The binder covers a mostly helical surface of its target, a SnoaL-like domain-containing protein from Ectothiorhodospiraceae, where small alanines lie among charged and polar side chains. The binder is a nanobody, numbered sequentially along the chain shown, as is the target. All structures and binding outcomes here come from computation, and none has been measured.

Target: MCYLLSKLPAAKRLTSRKSQPDGALMKHTEQFLREFNEAWAREDAAAILAAVTDDIRFRMANEAGVGSKEDFAKVLNDMQGSGNTFELAIDRVIVGDGQAAVNGEMRMTDTSGQKKIYAFCDIYTLRGDKISEMMAYVMEKAAS

Starting nanobody: EVQLVESGGGLVQAGGSLRLSCVASGITIDNHSMAWYRQPPGNERDWVATISPKKTAYADSVKGRFTVSRDNAKNTLYLQMNSLEPEDTATYYCWDNRAKIWGQGTLVTVSS

This is the structural model for those sequences.
Amino acid sequence: MCYLLSKLPAAKRLTSRKSQPDGALMKHTEQFLREFNEAWAREDAAAILAAVTDDIRFRMANEAGVGSKEDFAKVLNDMQGSGNTFELAIDRVIVGDGQAAVNGEMRMTDTSGQKKIYAFCDIYTLRGDKISEMMAYVMEKAAS
Amino acid sequence: EVQLVESGGGLVQAGGSLRLSCVASGITIDNHSMAWYRQPPGNERDWVATISPKKTAYADSVKGRFTVSRDNAKNTLYLQMNSLEPEDTATYYCWDNRAKIWGQGTLVTVSS
């Protein structure tokens, strides 16, 4: 009995690797990422840091990245305290197996009242219920 | 006027404890994301601890020794610092991310 079960080809089971995520898990992950991005719009470093792993790897696509929560906290400190305000518009949340993408727009109003619009696309790696990697692509849009 | 005022710093021997306070005025800090930072002499301001409505986070160097908390009735953020080491010597600053303001700092000196 055990001999025949050990002969069952695990490789043939690997051909069914196209299992779909549980719909409840995808909905939970989508809501988590929406809340995470809202925390960025508020410049809420406490909420951002609570959502990432201790070994978070964070990178803006055009810059060198950081590989610890302590260094990530310093990056957030440098990005905050600007006096700018932000409005978030999420277009899509795409959830895969252990990875996700979010794209949308961030509308900034500076202290002089001037407005800028940024298009963004962020790529995430998730571990458990936290973010372990984040790569951010951000582009300024032309004023309309 | 919105202000954060830190207090409770001072000279303490290694192994000792201190409790820092950050009293807010002009805002209510209930449900704000807030943090403690520290600036060692001659160095950059480093993250210490963060409190959100449902989460806390700590720098690795202070985990297990420091505890961030808040008392909404007193509109005050706290940092309990235990088992202090000379490397903890710094000016400690309170940060409120909603209001985007820093306190003026309180000096902690840990002697060996």
């Amino acid at each position: 009995m055990c001999y025949l079960l050990s002969k069952l080809p695990a490789a043939k089971r690997l051909t069914s690797r196209k299992s779909q995520p549980d719909g409840a898990l995808m909905k939970h992950t989508e809501q988590f990422l929406r809340e995470f991005n809202e925390a960025w719009a508020r410049e809420d470093a406490a909420a951002i840091l609570a959502a990432v792993t201790d070994d978070i790897r964070f990178r803006m696509a055009n810059e060198a990245g950081v590989g610890s929560k302590e260094d990530f906290a310093k990056v957030l400190n440098d990005m905050q305290g600007s006096g700018n305000t932000f409005e978030l518009a999420i277009d899509r949340v795409i959830v895969g197996d252990g990875q996700a993408a979010v794209n949308g727009e961030m509308r900034m109003t500076d202290t002089s009242g001037q407005k800028k619009i940024y298009a963004f696309c962020d790529i995430y790696t998730l571990r458990g219920d936290k973010i372990s990697e984040m790569m951010a692509y951000v582009m300024e849009k032309a004023a309309s | 006027e919105v202000q954060l005022v830190e207090s409770g710093g001072g000279l303490v021997q290694a192994g000792g404890s201190l409790r820092l306070s950050c009293v807010a005025s002009g805002i209510t800090i209930d449900n704000h994301s807030m943090a403690w930072y520290r600036q060692p002499p001659g160095n950059e301001r480093d993250w210490v601890a963060t409190i959100s409505p449902k989460k806390t986070a700590y720098a690795d160097s202070v985990k297990g020794r420091f505890t961030v908390s808040r008392d909404n009735a007193k509109n005050t953020l706290y940092l309990q610092m235990n088992s202090l080491e000379p490397e903890d010597t710094a000016t400690y600053y309170c940060w409120d991310n909603r209001a985007k303001i820093w306190g003026q700092g309180t000096l902690v000196t840990v002697s060996s």

Each variant makes one or more swaps in the binder and is compared with the reference, the best design up to that point.

Should N97K be expected to bind worse than the starting design? Yes, far worse. The binder's N97, in CDR3, hydrogen-bonds to the backbone of target R42 and E43, whereas the lysine variant cannot be placed reliably. A long, charged chain may be a poor substitute for a compact amide here.

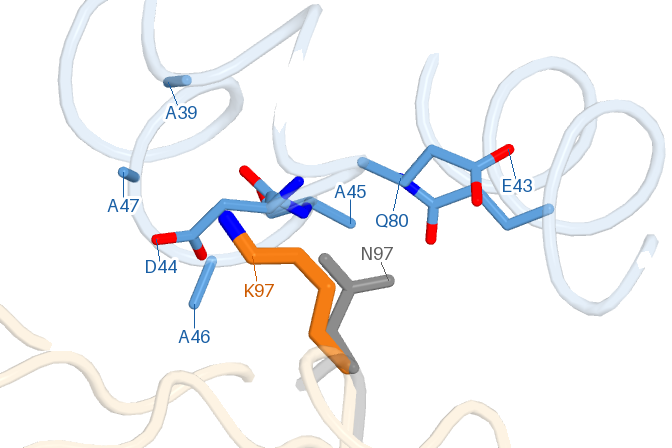
N97K overlaid on the earlier pose near target E43, D44 and A45, with the old side chain gray, the new one orange and target residues blue. The close-ups each come from a single predicted structure, whose polar contacts are dashed; the discussion ignores those that don't recur across predictions.

Does R98K tend to improve or spoil predicted binding? It improves it, and becomes the reference. The CDR3 arginine has no steady partner, and lysine keeps its charge while only grazing target G81. So little contact does not explain the gain.

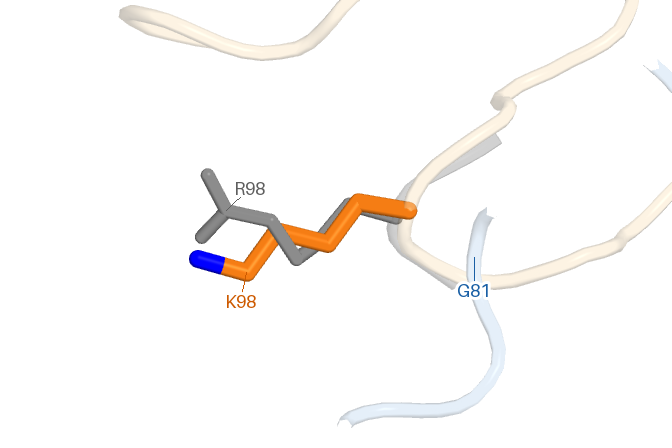
R98K beside target G81, with the earlier binder overlaid on the variant's pose.

Is T50V predicted to harm or help the complex? To harm it greatly. The CDR2 threonine rests against target A45 and A46, but with valine no dependable pose emerges. The two side chains are similar in shape, so the hydroxyl may matter, although it shows no hydrogen bond to the target.

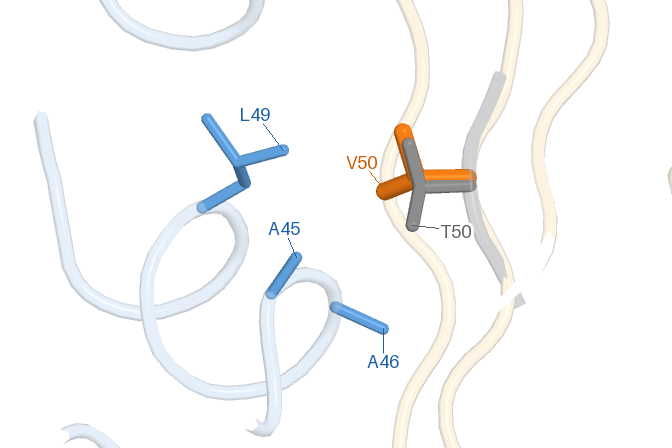
T50V overlaid on the earlier pose near target A45, A46 and L49.

Should I51L bind worse than the reference? Yes, it is predicted to be far worse, with no trustworthy pose. The CDR2 isoleucine only brushes target A46, so its importance may lie in supporting the binder's own loop.

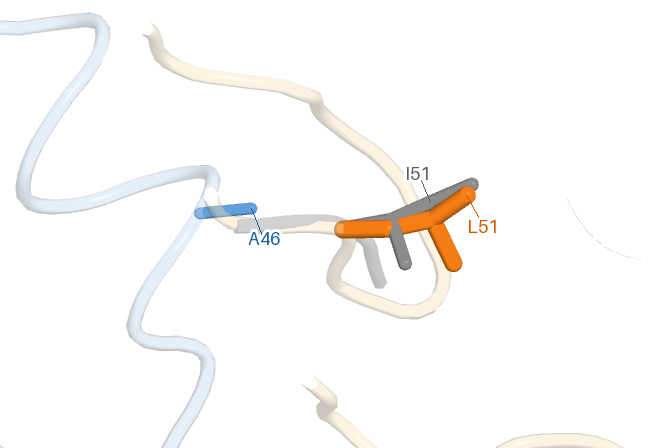
I51L overlaid on the earlier pose near target A46.

Does S33N+N97Y improve or spoil modelled binding? It improves it, and both swaps are carried forward. In CDR1, a serine that skims target E43 and A45 becomes an asparagine hydrogen-bonded to the E43 backbone. Binder N97, which in the reference now bonds to target Q80, becomes a ring lying against A45 and N77. The framework's Y37 also gains a hydrogen bond to target N77. This variant cannot divide the credit between its swaps.

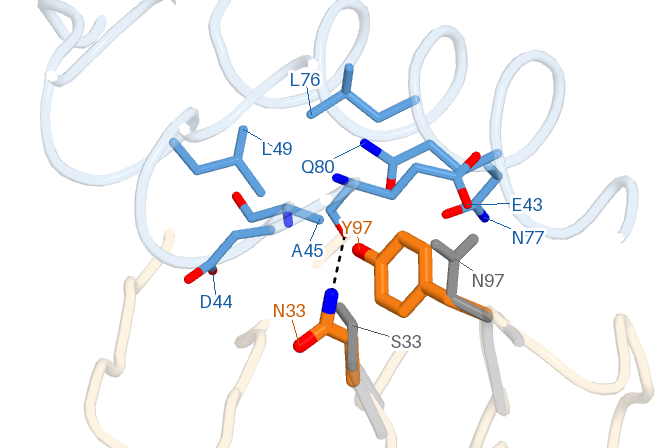
S33N+N97Y among target E43, A45, N77 and Q80.

Is T50E+Y58N harmful or helpful? Very harmful in the prediction, which finds no reliable placement. Binder T50 sits against target A45, A46 and L49, a nonpolar patch likely to disfavor glutamate. Y58, also in CDR2, only grazes target K69, but its replacement could contribute too.

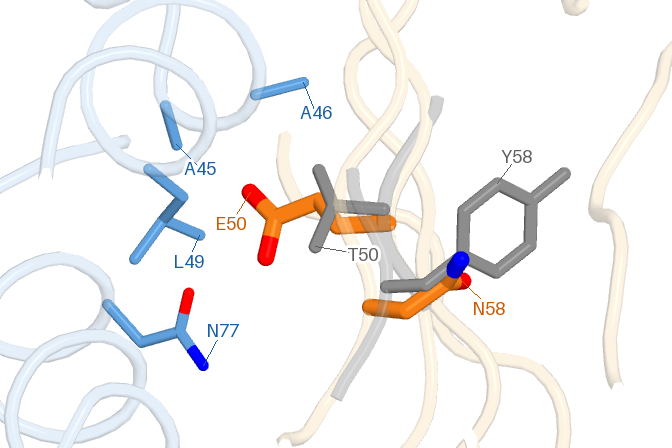
T50E+Y58N near target A45, A46 and L49.

Is T56V expected to bind worse than the reference? No, about the same, so the reference stands. The CDR2 threonine lightly touches target A46 and A50. Valine brushes just A46, while binder K55 settles against A50. This peripheral position seems not to need its hydroxyl.

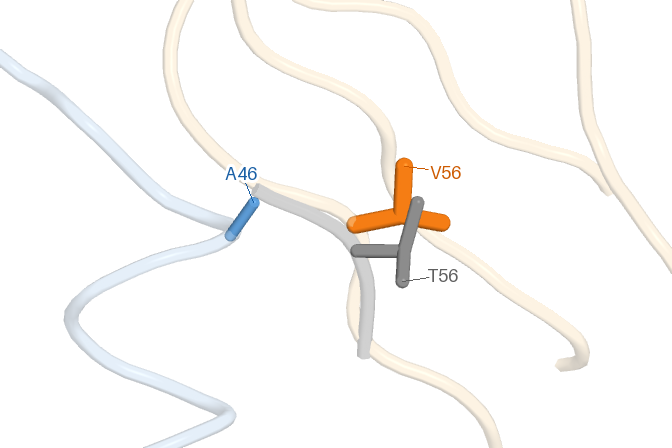
T56V beside target A46.

Does Y97K improve or spoil computed binding? It spoils it badly. Lysine leaves target A45 and N77 to lie along E43 and Q80, forming a salt bridge with E43. Binder Y37 loses its hydrogen bonds to target N77 and the A73 backbone, and binder K100 its bond to the D78 backbone. The salt bridge apparently cannot repay these losses.

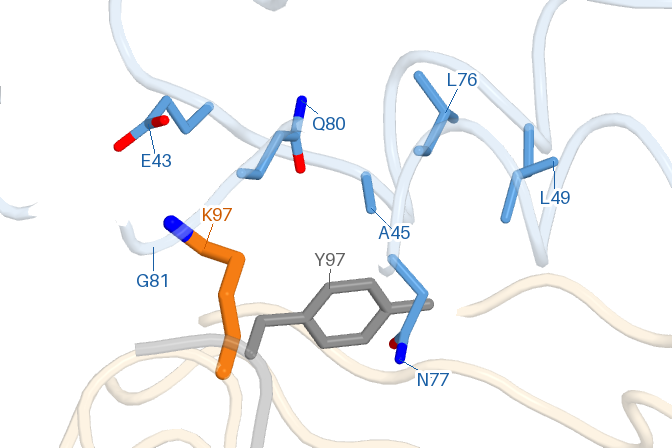
Y97K among target E43, A45, N77 and Q80.

Is W95Q predicted to be harmful or helpful? Neither, and it is not kept. Glutamine preserves the CDR3 tryptophan's hydrogen bond to target N77 without the ring's packing. Binder Y37 loses its bonds to A73 and N77, while binder Y58 and K100 gain bonds to K69 and N77 respectively, perhaps compensating.

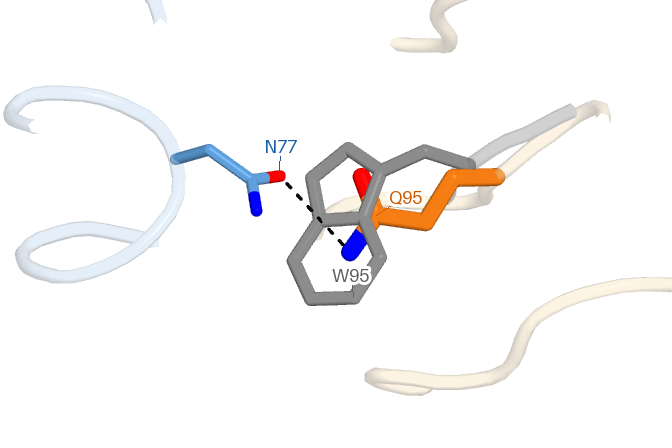
W95Q beside target N77.

Should N33W bind worse than the reference? Yes, far worse by prediction. Asparagine hydrogen-bonds to the backbone of target E43, whereas the tryptophan variant has no convincing pose. The ring is probably too bulky for a spot so near the target's main chain.

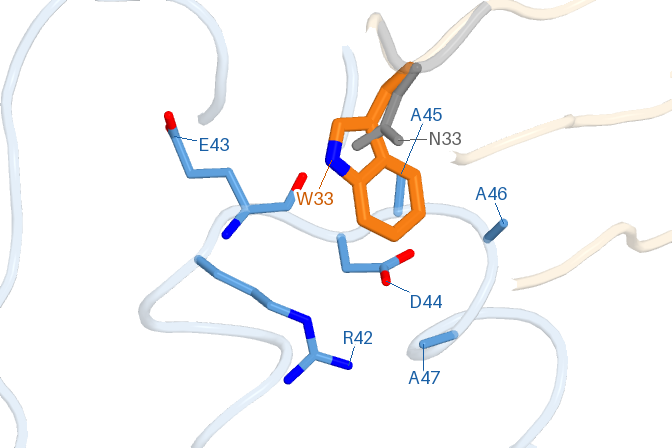
N33W overlaid on the earlier pose near target E43, D44 and A45.

Does Y97M tend to improve or spoil predicted binding? It seems to do neither, and tyrosine stays. Methionine keeps the contact with target A45 but not N77, and binder Y37 loses its bond to the A73 backbone. Covering A45 with a sizeable uncharged group may matter more than having a ring.

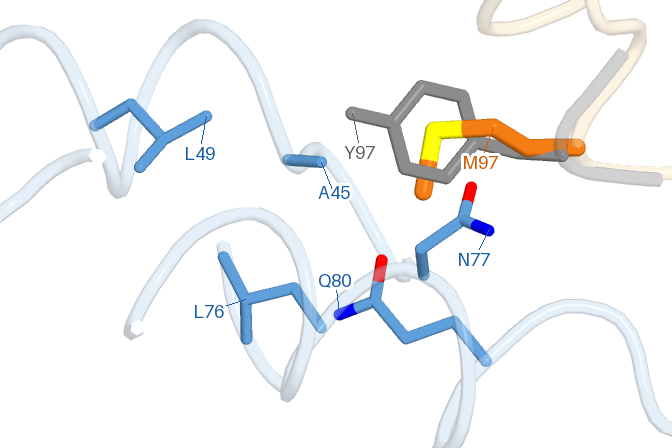
Y97M near target A45, L76 and N77.

Is K100T harmful or helpful to the modelled complex? Harmful. The CDR3 lysine hydrogen-bonds to the backbone of target D78 and Q80 and lies against Q80 and G81. Threonine keeps only the G81 contact, and binder Y37 loses its bond to N77. Lysine's reach and amino group probably suit the backbone oxygens here.

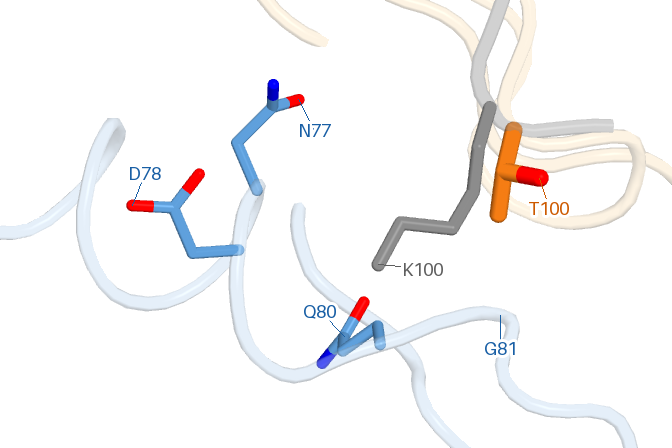
K100T near target D78, Q80 and G81.

Is N33M+Y97T expected to bind worse than the reference? Yes, much worse. Methionine rests against target D44 and A45 but gives up the E43 backbone bond. Threonine contacts Q80 instead of A45 and N77, and binder Y37 loses its bond to N77. Either swap, or both, could be responsible.

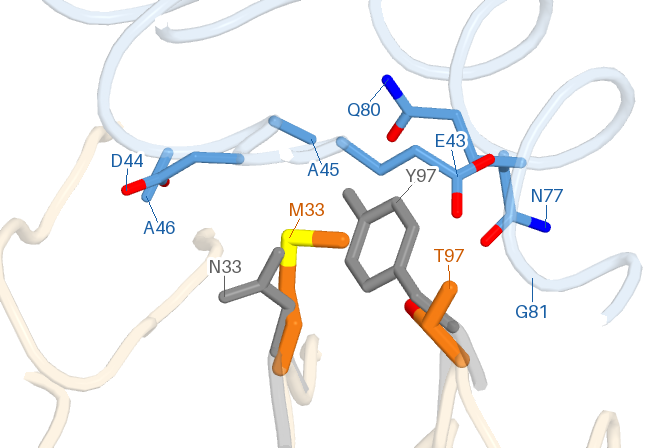
N33M+Y97T among target E43, D44, A45 and Q80.

Does I51P improve or spoil predicted binding? It spoils it severely, leaving no credible pose. Isoleucine's faint contact with target A46 cannot account for that. Since leucine also fares badly, CDR2 may depend on isoleucine's particular shape, and proline constrains the backbone as well.

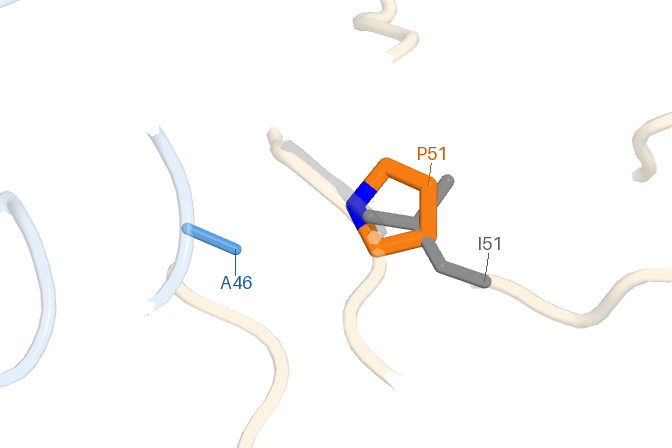
I51P near target A46.

Is N33Q+Y97N harmful or helpful? Strongly harmful, as computed. Glutamine exchanges the target E43 bond for bonds to Q80 and the backbone of A45, which it also leans against. Asparagine at 97 leaves A45 and merely skims N77, Q80 and G81. Binder Y37 loses its hold on A73 and N77, though binder Y58 and K100 gain bonds to K69 and N77. New hydrogen bonds evidently need not mean a better design, but neither swap can be singled out.

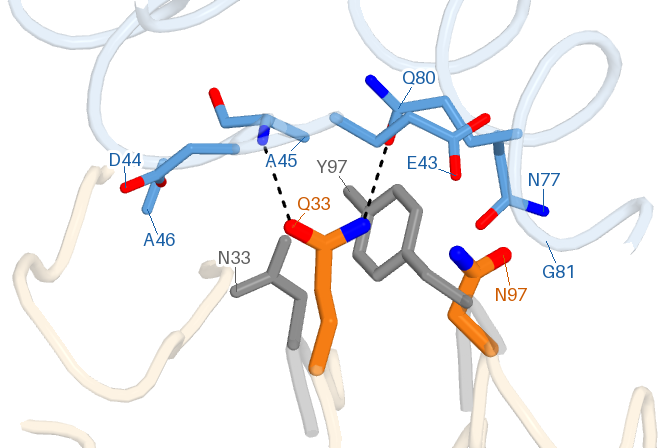
N33Q+Y97N among target E43, A45, N77 and Q80.

Should K55Y bind worse than the reference? No, it is predicted to bind better, and becomes the reference. Both side chains lie against target A46 and A47, but a flat, uncharged ring plausibly covers these alanines better than a flexible lysine. Binder Y37 loses its hydrogen bond to N77 here too, so that bond appears dispensable.

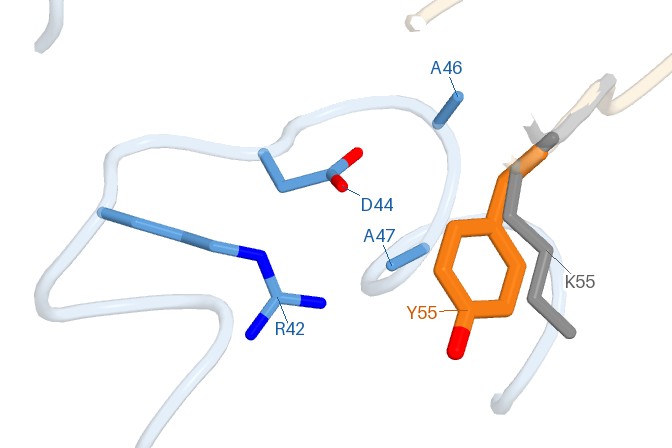
K55Y near target A46 and A47.

Does W95R improve or spoil modelled binding? It does neither, so tryptophan remains. Arginine, like glutamine, retains the hydrogen bond to target N77 without the packing. Binder N33 gains contact with D44, while binder K100 loses its D78 backbone bond. Bonding to N77 may be this position's main job.

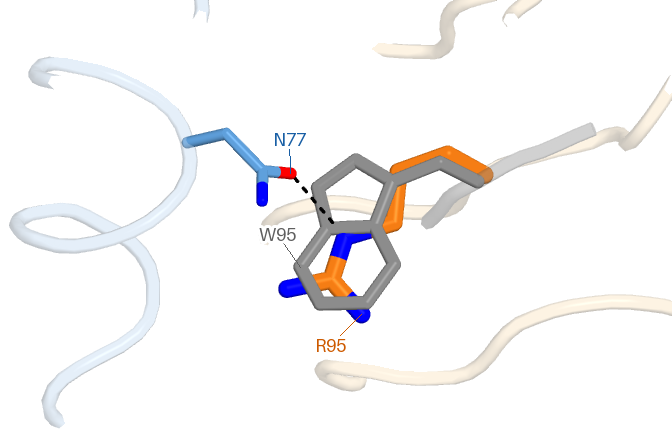
W95R beside target N77.

Is N33H+W95F predicted to harm or help the complex? To harm it greatly, with no reliable pose. Histidine replaces the amide bonded to the target's E43 backbone, and phenylalanine has no polar group to offer N77. Either change could explain the drop.

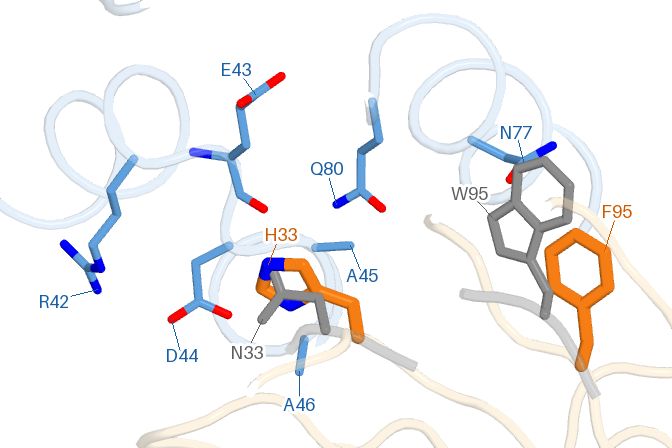
N33H+W95F near target E43, A45 and N77.

The best design overall carries S33N+K55Y+N97Y+R98K. It has a confidently modelled interface and is predicted to bind far better than the start.

Final nanobody: EVQLVESGGGLVQAGGSLRLSCVASGITIDNHNMAWYRQPPGNERDWVATISPKYTAYADSVKGRFTVSRDNAKNTLYLQMNSLEPEDTATYYCWDYKAKIWGQGTLVTVSS

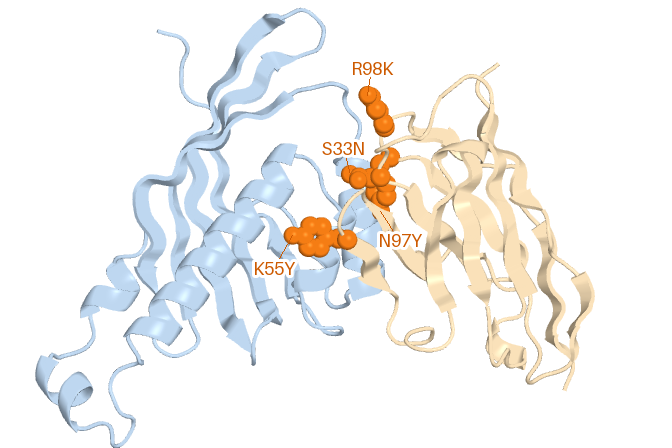
The whole final complex, with the target pale blue, the binder pale orange and side chains that differ from the start as orange spheres.

Against this target, the predictions favor uncharged cover for the alanines at 45 to 47: tyrosine at binder position 55, threonine at 50, and tyrosine or methionine at 97. Around that patch they favor well-placed hydrogen bonds, with asparagine at binder 33 for the E43 backbone, tryptophan, glutamine or arginine at 95 for N77, and lysine at 100 for the D78 and Q80 backbone. They also prefer lysine to arginine at 98, for unclear reasons.

The framework supplies further contacts, though no swap tests them. Binder W47 lies across target L49, K69, E70 and A73, and Y37 meets A73 and N77. Binder E44 and D46 form salt bridges with target K74, as binder K63 does with D54.

The predictions argue against lysine at binder 97, tryptophan at 33, threonine at 100, and replacing T50 or I51, even with a near look-alike.